Designing an antibody Fv against bacterial thioredoxin

Target, bacterial thioredoxin (its residues carry no prefix): MAAQITDATFEASVLKSAIPVLIDFWAPWCGPCRAMGPVIDELAAEYEGKVLIVKMNVDDNPATPSKYGIRAIPTLILFKNGEVVEQVTGAVSKSSIKDMIAQKALG
Starting design, an antibody Fv with heavy chain H: and light chain L:, each numbered sequentially: VH: QVQLPESGPRLVKPSETLSLTCSVSGESISSGKSYWTWIRQHPGKGLEWIGNIQSSGITNYSPSLKTRLTISIDTSKNQFYLRLNSATAADTAVYYCARERYIPHGGSYDLLLMDVWGQGTTVTVSS VL: DIVMTQSPLSLPVTPGEPASISCRSSQSVVGLFGNRDADWYLQKPGQSPQLLIYLTSNRASGVPDRFSGSGSGTYFTLKISRVEAEDVGVYYCMQLLQTTATFGQGTKVEIK

A model of the two together, with the target as the first chain:
């Protein structure tokens, strides 16, 4: 299960992470977000120790989505060394996310 | 179909609290995907965003107003409220309530739009 | 905070002629659609604002095709290809980021 992070934990968990971080911005009422949730959970397990894969509920955590210009959900943001290296809008396939991780985080 | 009539006093004396109600019809304000918003328009000037509230009680306030501002919600009455303390003549404006809402777009994401506005109510702050 | 600056602030027009309004953001907002996160509203005389254009170039439902939007980054433009009398009012650009809205100061379009 991918961990939930908050506005309060974002700096420590994401910006100061020693490994790349993929964040899924979501909400419980969002149909496409719910469809992508299991894919994110699978990837969190597959990339344990290589890429930290986490979720942020935008209903409970307004500051971080605002800082990164989130206007649609789901949105994935990939961080490396505290900087955004990729942003993806909408539900996407597991293989697309894996390709992005290989090219932008691990490559 | 969703309507957002504003109500409250037309005249507020300086130093008193400006208090307005937005009554929501056509939708429950308990929905988590809507943000219930106050906007004002000063005479002869443009629109100023004041703040919003979600049914959970989480608020976002304009930095310029936040020390005087309270937005609250009563889900049982399907209403949300604006209170602006220590009113001055500079608070004279037309006050609108509005809805910011995530709307399904293309099947793969929900998109945030400010899509519904109330009719506006004029509040004058004067002795 | 982001500041949205419109130009011109007053735009007298003759019906049948084109009109153009620009909007500049004080900083580039890297967002969902590659810095195309500007919306446009029209407030006709005596009415509430109504959405015209969202995400820089998408017309809202019922908006005539004489209205078009373009831009990216910090610079956005609304164009009316041939102004009609019903197009008078005040036009606002706006950025909406996670429920926070920032409006331009408005452009008053009126018949000269």
């Amino acid at each position: 299960m991918a961990a939930q992070i908050t506005d309060a934990t974002f700096e420590a968990s994401v910006l100061k992470s020693a490994i790349p971080v993929l964040i899924d911005f979501w909400a419980p009422w969002c149909g496409p977000c719910r469809a992508m949730g299991p894919v994110i959970d699978e990837l969190a397990a597959e990339y344990e120790g290589k890429v930290l894969i986490v979720k942020m509920n935008v209903d409970d955590n307004p500051a971080t989505p605002s800082k990164y210009g989130i206007r649609a959900i789901p949105t994935l943001i990939l961080f490396k060394n505290g900087e955004v290296v990729e942003q993806v809008t909408g539900a996407v396939s597991k293989s697309s996310i894996k390709d992005m991780i290989a090219q932008k985080a691990l490559g | 179909q969703v309507q957002l009539p504003e109500s409250g006093p037309r005249l507020v004396k300086p130093s008193e609290t400006l208090s307005l109600t937005c009554s929501v019809s056509g939708e429950s304000i308990s929905s988590g995907k809507s943000y219930w918003t106050w906007i004002r328009q000063h005479p002869g000037k443009g629109l100023e965003w004041i703040g919003n509230i979600q049914s959970s009680g989480i608020t976002n306030y304009s930095p310029s107003l936040k020390t005087r501002l309270t937005i609250s919600i009563d889900t049982s009455k399907n209403q949300f409220y604006l209170r602006l303390n220590s009113a001055t003549a500079a608070d004279t404006a037309v006050y609108y309530c509005a809805r910011e809402r995530y709307i399904p777009h293309g099947g793969s994401y929900d998109l945030l739009l400010m899509d519904v506005w109330g009719q506006g109510t004029t509040v004058t702050v004067s002795s | 905070d982001i500041v949205m600056t419109q130009s011109p602030l007053s735009l007298p027009v003759t019906p049948g002629e084109p009109a153009s309004i620009s909007c500049r953001s004080s900083q580039s907002v890297v967002g969902l659609f590659g810095n195309r996160d500007a919306d446009w509203y029209l407030q006709k005389p005596g009415q509430s604002p109504q959405l015209l254009i969202y995400l820089t170039s998408n017309r809202a439902s019922g908006v005539p095709d004489r209205f078009s939007g373009s831009g990216s980054g910090t610079y956005f433009t609304l164009k009316i290809s041939r102004v009609e009398a019903e197009d008078v009012g005040v036009y606002y650009c706006m950025q909406l980021l996670q429920t926070t809205a920032t409006f331009g100061q408005g452009t008053k379009v009126e018949i000269k």
The structures and binding outcomes described here are all computed; none has been measured.

1. Problem: What happens with H:Y102->A + H:G107->R in CDR-H3, together with L:L32->V in CDR-L1?
Solution: The variant comes out far behind the starting design in the prediction, so none of its changes is kept. Originally H:Y102 packs against W29 and I73, H:G107 only grazes P32, and L:L32 packs on T89. The model finds no reliable placement for the variant, so its new contacts cannot be read. Losing the aromatic ring at H:102 may contribute, but three changes came together and none can be singled out.

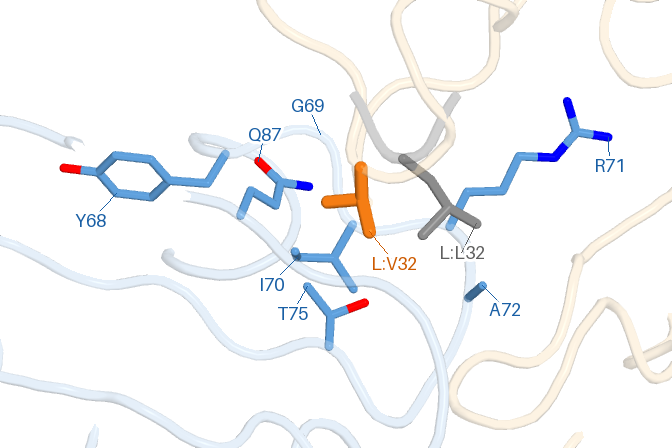
Close-up of L:L32->V, laid onto the earlier design's pose, with the old side chain gray, the new one orange and target residues including Y68, G69 and R71 blue. These views use one predicted model apiece and draw its polar contacts as dashes; the text goes by what most predictions agree on, which may be fewer bonds.

2. Problem: How does the design respond to H:G32->A + H:Y35->F in CDR-H1 and H:S108->L in CDR-H3?
Solution: Computed binding goes down, and the starting design remains the best design so far. The backbone of H:G32 had bonded to W29, and H:A32 now makes only light contact there. H:Y35 had a hydrogen bond to D59; phenylalanine has no hydroxyl, which probably explains its loss. H:S108 gives up its backbone pairing with A91, while H:L108 packs on T89 and G90. The pose shifts, and H:Y109 trades A72, T89 and G90 for W29. A new bond from the H:Q54 side chain to the D59 backbone does not make up the difference.

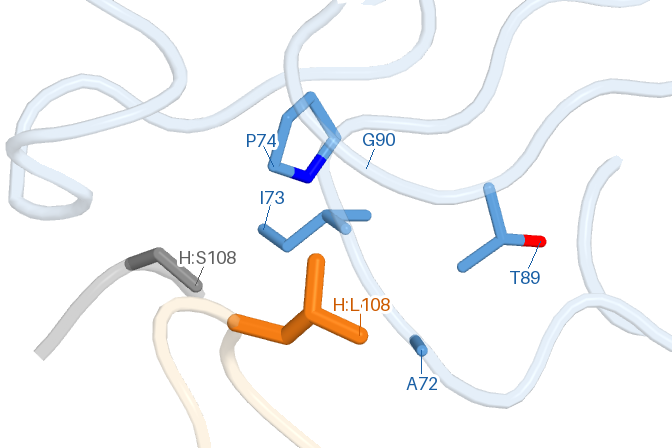
Close-up of H:S108->L, with the old binder laid onto the new pose, beside target residues A72, I73, P74, T89 and G90.

3. Problem: What does H:Y102->K, a single change in CDR-H3, do?
Solution: It is predicted to be strongly deleterious, and the tyrosine stays. H:Y102 packs on W29 and I73; with lysine, the model offers no dependable pose. Because this change stands alone, the drop belongs to it. A likely reason is that a charged, flexible chain is a poor substitute for an aromatic ring beside tryptophan and isoleucine.

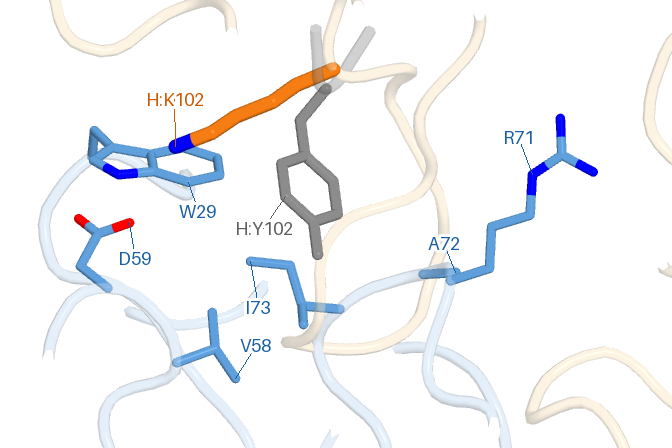
Close-up of H:Y102->K, laid onto the earlier design's pose, near target residues W29, D59 and I73.

4. Problem: Can the design take H:Y35->N in CDR-H1 with H:D110->N + H:L113->V in CDR-H3?
Solution: Predicted affinity decreases sharply, and the variant is dropped. H:N35 loses the bond to D59 and holds no lasting contact, perhaps because asparagine is shorter than tyrosine. H:N110 keeps everything H:D110 had: packing on W29 and backbone pairing with I73. H:L113 had only brushed R71, and H:V113 does not hold even that. Elsewhere, L:L55 leaves R71 and L:Q98 leaves S66. The contacts do not show which change costs most.

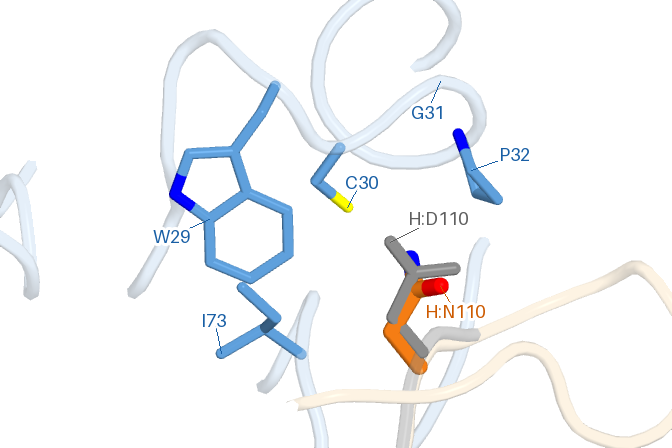
Close-up of H:D110->N with target residues W29, C30, G31, P32 and I73.

5. Problem: What follows from H:S108->T, one small polar residue for another in CDR-H3?
Solution: This change is predicted to be neutral, and serine is retained. H:S108 pairs through its backbone with A91. H:T108 lacks that steady bond and lightly touches A72, I73, T89 and G90, while L:T99 gains packing on S66. The gain and the loss may roughly cancel, though that is only an inference.

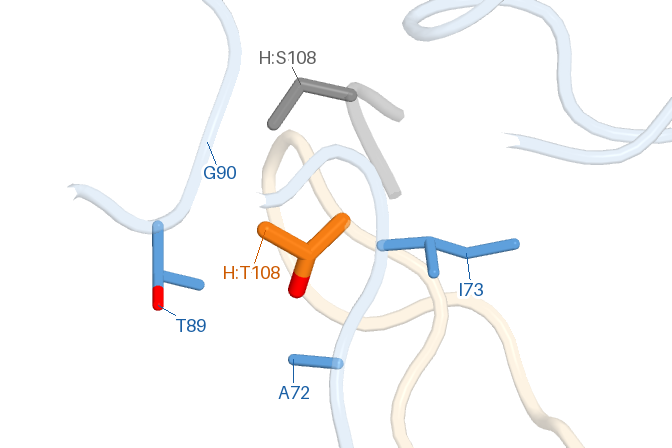
Close-up of H:S108->T, with the old binder laid onto the new pose, near target residues A72, I73, T89 and G90.

6. Problem: R71 of the target is positively charged. How does its surrounding binder surface fare with H:L111->Y + H:L113->E in CDR-H3 and L:D39->Q in CDR-L1?
Solution: The variant falls far behind in the prediction and is not adopted. H:Y111 still packs on R71, adding a hydrogen bond to it and contact with A72. H:E113 makes no lasting contact. L:D39 had a salt bridge with R71, which neutral glutamine cannot form, and L:Q39 merely grazes that residue. H:E100 picks up a salt bridge with R71, yet the total still drops. The three changes cannot be separated.

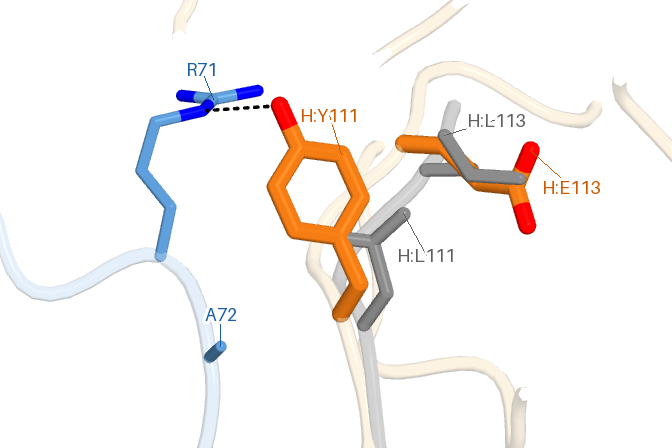
Close-up of H:L111->Y and H:L113->E with target residues R71 and A72.

7. Problem: What is the effect of H:K33->R in CDR-H1 with H:Y109->D + H:L111->D in CDR-H3?
Solution: Computed binding goes down, so the best design so far is unchanged. The binder adopts a different pose. H:K33 had packed on W29; H:R33 packs on V84 and bonds to Q87. H:Y109 had packed on A72, T89 and G90; H:D109 bonds to S66 instead. H:D111 replaces leucine's packing on R71 with a salt bridge. Aspartate is small and charged, so it probably cannot replace the broad packing of tyrosine at H:109, but the changes were not tested apart.

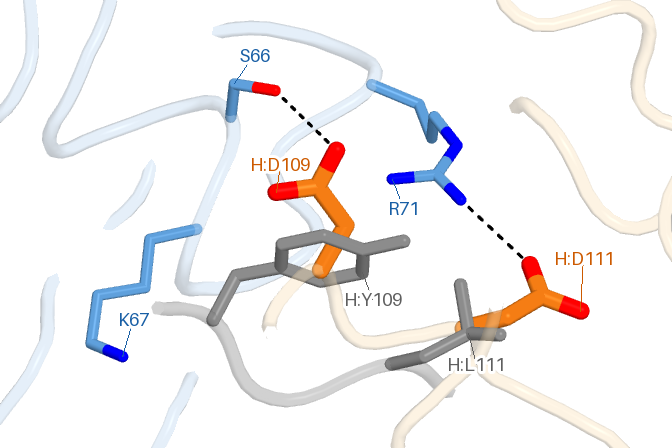
Close-up of H:Y109->D and H:L111->D, with the old binder laid onto the new pose, near target residues S66, K67 and R71.

8. Problem: What do three changes in CDR-H3, H:Y102->D + H:S108->M + H:D110->I, do together?
Solution: They are predicted to be strongly deleterious, and all three are discarded. The original residues pack on W29 and I73 (H:Y102), pair with the backbone of A91 (H:S108), and combine packing on W29 with backbone pairing to I73 (H:D110). No trustworthy pose emerges for the variant. Replacing the H:102 ring with a negative charge is a plausible cause, but the group hides individual effects.

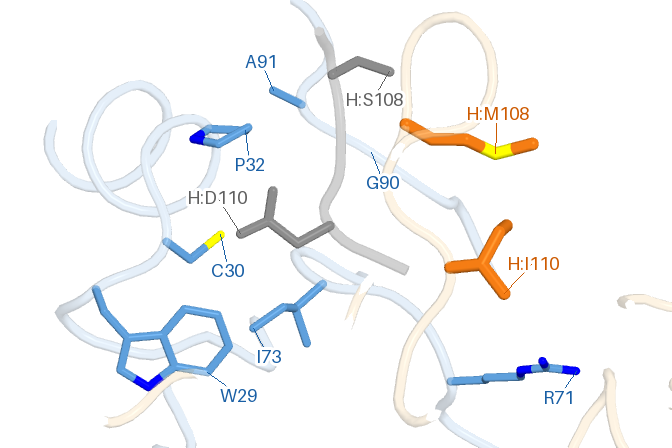
Close-up of H:S108->M and H:D110->I, laid onto the earlier design's pose, near target residues W29, I73, G90 and A91.

9. Problem: How does H:D110->N in CDR-H3 fare alongside L:V29->I in CDR-L1 and L:Y54->P in the light-chain framework?
Solution: Far behind, according to the prediction, and nothing carries over. H:N110 again keeps its packing on W29 and pairing with I73. L:V29 had only brushed G69, and L:I29 has no steady contact; L:54 touches nothing either way. Still, the pose shifts: H:K33 leaves W29, L:L55 leaves R71 and L:Q98 leaves S66, while H:Q54 gains P62 and L:L32 gains V84. The contacts do not reveal which change is responsible.

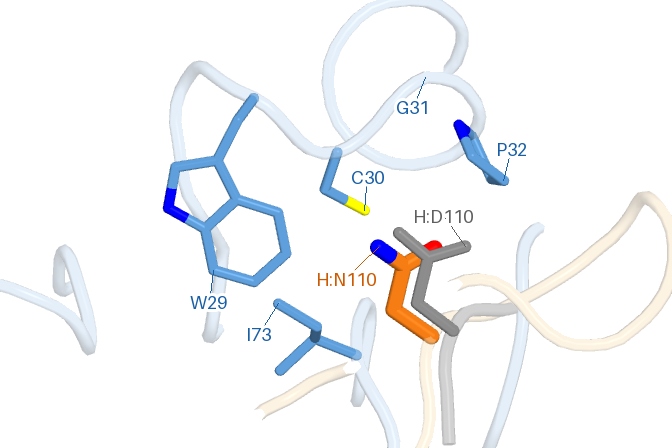
Close-up of H:D110->N in this variant, with target residues W29, C30, G31, P32 and I73.

10. Problem: What comes of H:Q54->R in CDR-H2 with H:L111->Y + H:L112->E in CDR-H3?
Solution: Predicted affinity decreases by a large margin, and the variant is set aside. H:R54 does more than H:Q54, which hardly touched D59: it packs there and bonds to the D59 backbone. H:Y111 packs on A72 instead of R71. H:E112 keeps leucine's packing on R71 and backbone bonds to it. L:F33 gains Q87, and L:Q98 loses S66. These modest shifts do not account for so large a drop.

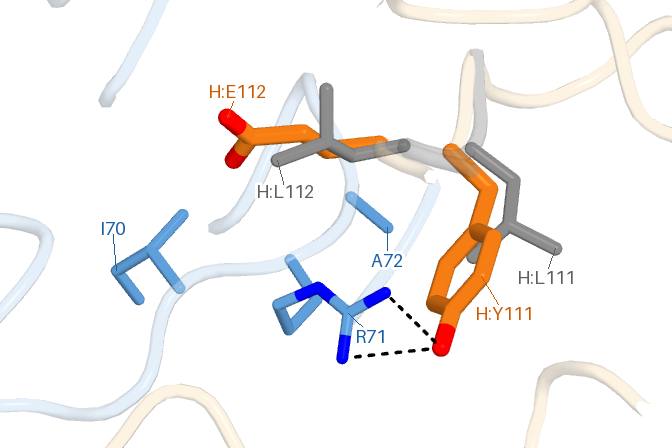
Close-up of H:L112->E and H:L111->Y with target residues I70, R71 and A72.

11. Problem: What happens with H:Y109->F + H:D110->Y in CDR-H3 and L:V29->F in CDR-L1?
Solution: The variant comes out ahead in the prediction, and all three changes are carried forward. H:F109 keeps the packing on A72, T89 and G90. H:Y110 retains contact with W29 and backbone pairing with I73, and adds packing on C30 and P32. L:F29 shows no steady contact in this model, and L:L55 loses R71. The larger aromatic side chain at H:110 may account for the added packing, though the gain belongs to the group.

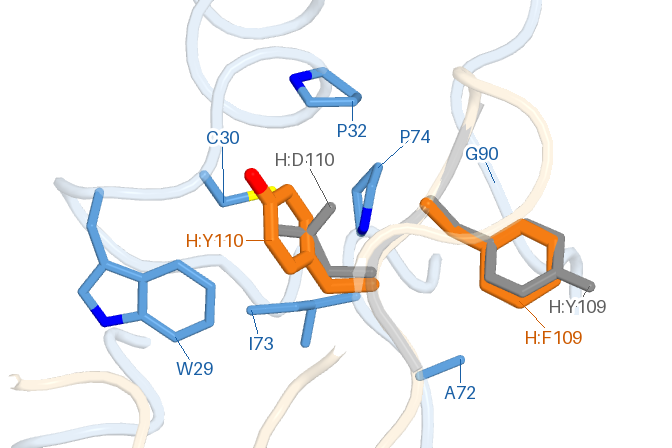
Close-up of H:D110->Y and H:Y109->F with target residues W29, C30, P32, A72 and I73.

12. Problem: With those three changes in place, what does H:Y102->F do in CDR-H3?
Solution: Computed binding goes up, and phenylalanine joins the best design so far. H:F102 packs on W29 and I73 just as tyrosine did; H:I58 loses its packing on D60. This change stands alone, so the gain is its own. Presumably the ring matters here and the hydroxyl is dispensable.

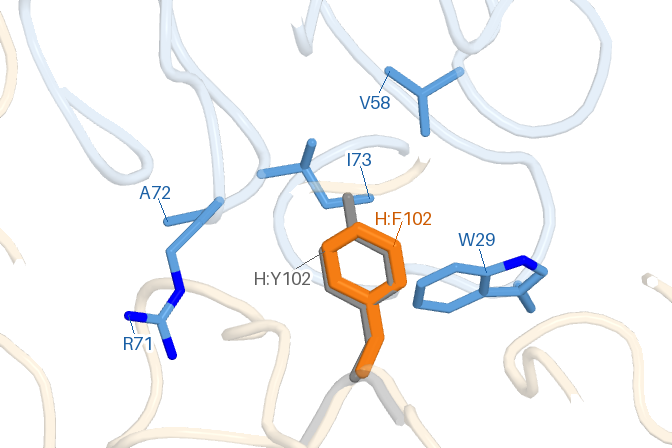
Close-up of H:Y102->F with target residues W29, V58, R71, A72 and I73.

13. Problem: How does the updated design respond to H:K33->I in CDR-H1, H:Y110->N in CDR-H3 and L:F29->I in CDR-L1?
Solution: The combination is predicted to be highly deleterious, and the best design so far stands. H:I33 still packs on W29. H:N110 keeps W29 and the pairing with I73 but loses C30 and P32, probably because asparagine is smaller than tyrosine. L:F29 packs on Y68 and G69 in the updated design; L:I29 has no steady contact. The H:Q54 bond to the D59 backbone also disappears. Blame cannot be divided among the three.

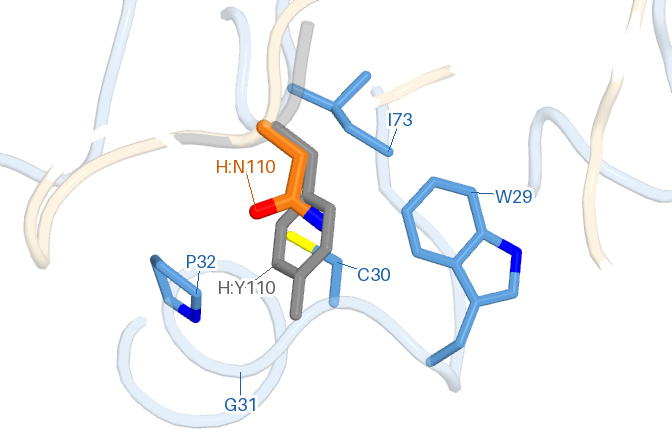
Close-up of H:Y110->N with target residues W29, C30, G31, P32 and I73.

14. Problem: What do H:K33->W in CDR-H1 and L:F29->T + L:V30->W in CDR-L1 do?
Solution: Predicted affinity decreases greatly, and none of the changes is kept. H:W33 packs on W29, as lysine did. The light chain differs more: L:F29 had packed on Y68 and G69, and L:V30 on K67 and Y68, but neither replacement holds a steady contact. Threonine's lack of an aromatic ring may matter at L:29, but the effects are not isolated.

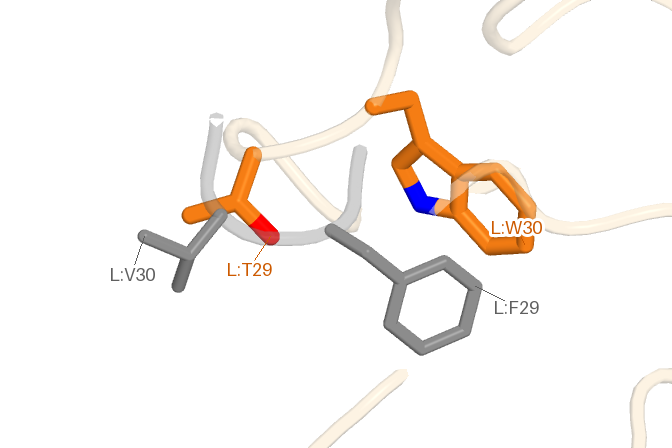
Close-up of L:F29->T and L:V30->W, with the old binder laid onto the new pose and no target residue close enough to be drawn.

The best design overall is the one reached in trial 12, carrying H:Y102->F + H:Y109->F + H:D110->Y + L:V29->F. Its computed binding is far above that of the starting design.
Final design: VH: QVQLPESGPRLVKPSETLSLTCSVSGESISSGKSYWTWIRQHPGKGLEWIGNIQSSGITNYSPSLKTRLTISIDTSKNQFYLRLNSATAADTAVYYCARERFIPHGGSFYLLLMDVWGQGTTVTVSS VL: DIVMTQSPLSLPVTPGEPASISCRSSQSFVGLFGNRDADWYLQKPGQSPQLLIYLTSNRASGVPDRFSGSGSGTYFTLKISRVEAEDVGVYYCMQLLQTTATFGQGTKVEIK

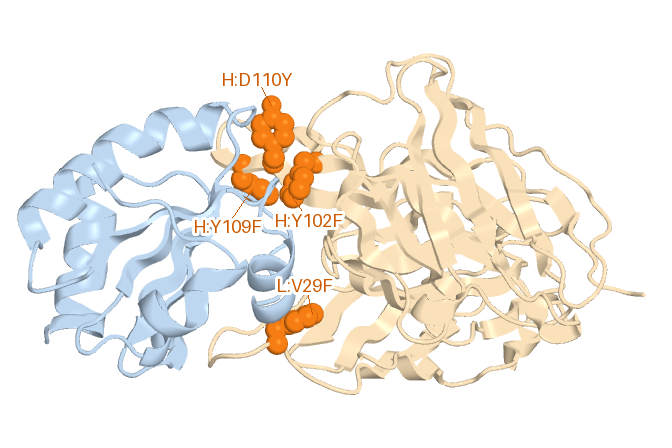
The whole final complex, with the target pale blue, the binder pale orange and the side chains that differ from the start shown as orange spheres.

What this target wants from a binder

The predictions favor an aromatic CDR-H3 against W29 and I73. The clearest lesson is at H:102: phenylalanine beats tyrosine and lysine fails, each tested alone, while alanine and aspartate fail in groups. At H:110, tyrosine reaches W29, C30 and P32 in a successful group; asparagine appears in three groups that fall far behind, and isoleucine in one. At H:109, an aromatic ring suits A72, T89 and G90, whereas aspartate loses that packing.

Around R71, the favored pattern is leucine at H:111 and H:112 with aspartate at L:39 for the salt bridge. Extra polar or charged groups at H:111 and H:112 bring no predicted gain, though they were tested only in groups. H:108 accepts serine or threonine about equally; leucine and methionine there belong to losing groups.

At the edges, the predictions favor tyrosine at H:35 for its bond to D59, lysine at H:33, and phenylalanine at L:29 beside valine at L:30 for Y68 and its neighbors. The evidence for these is weaker, since every test combined several changes. Above all, avoid placing a charge at H:102 or giving up its ring, and do not assume that a preserved contact means preserved binding: asparagine at H:110 kept its contact with W29 each time, in variants that all fell far behind.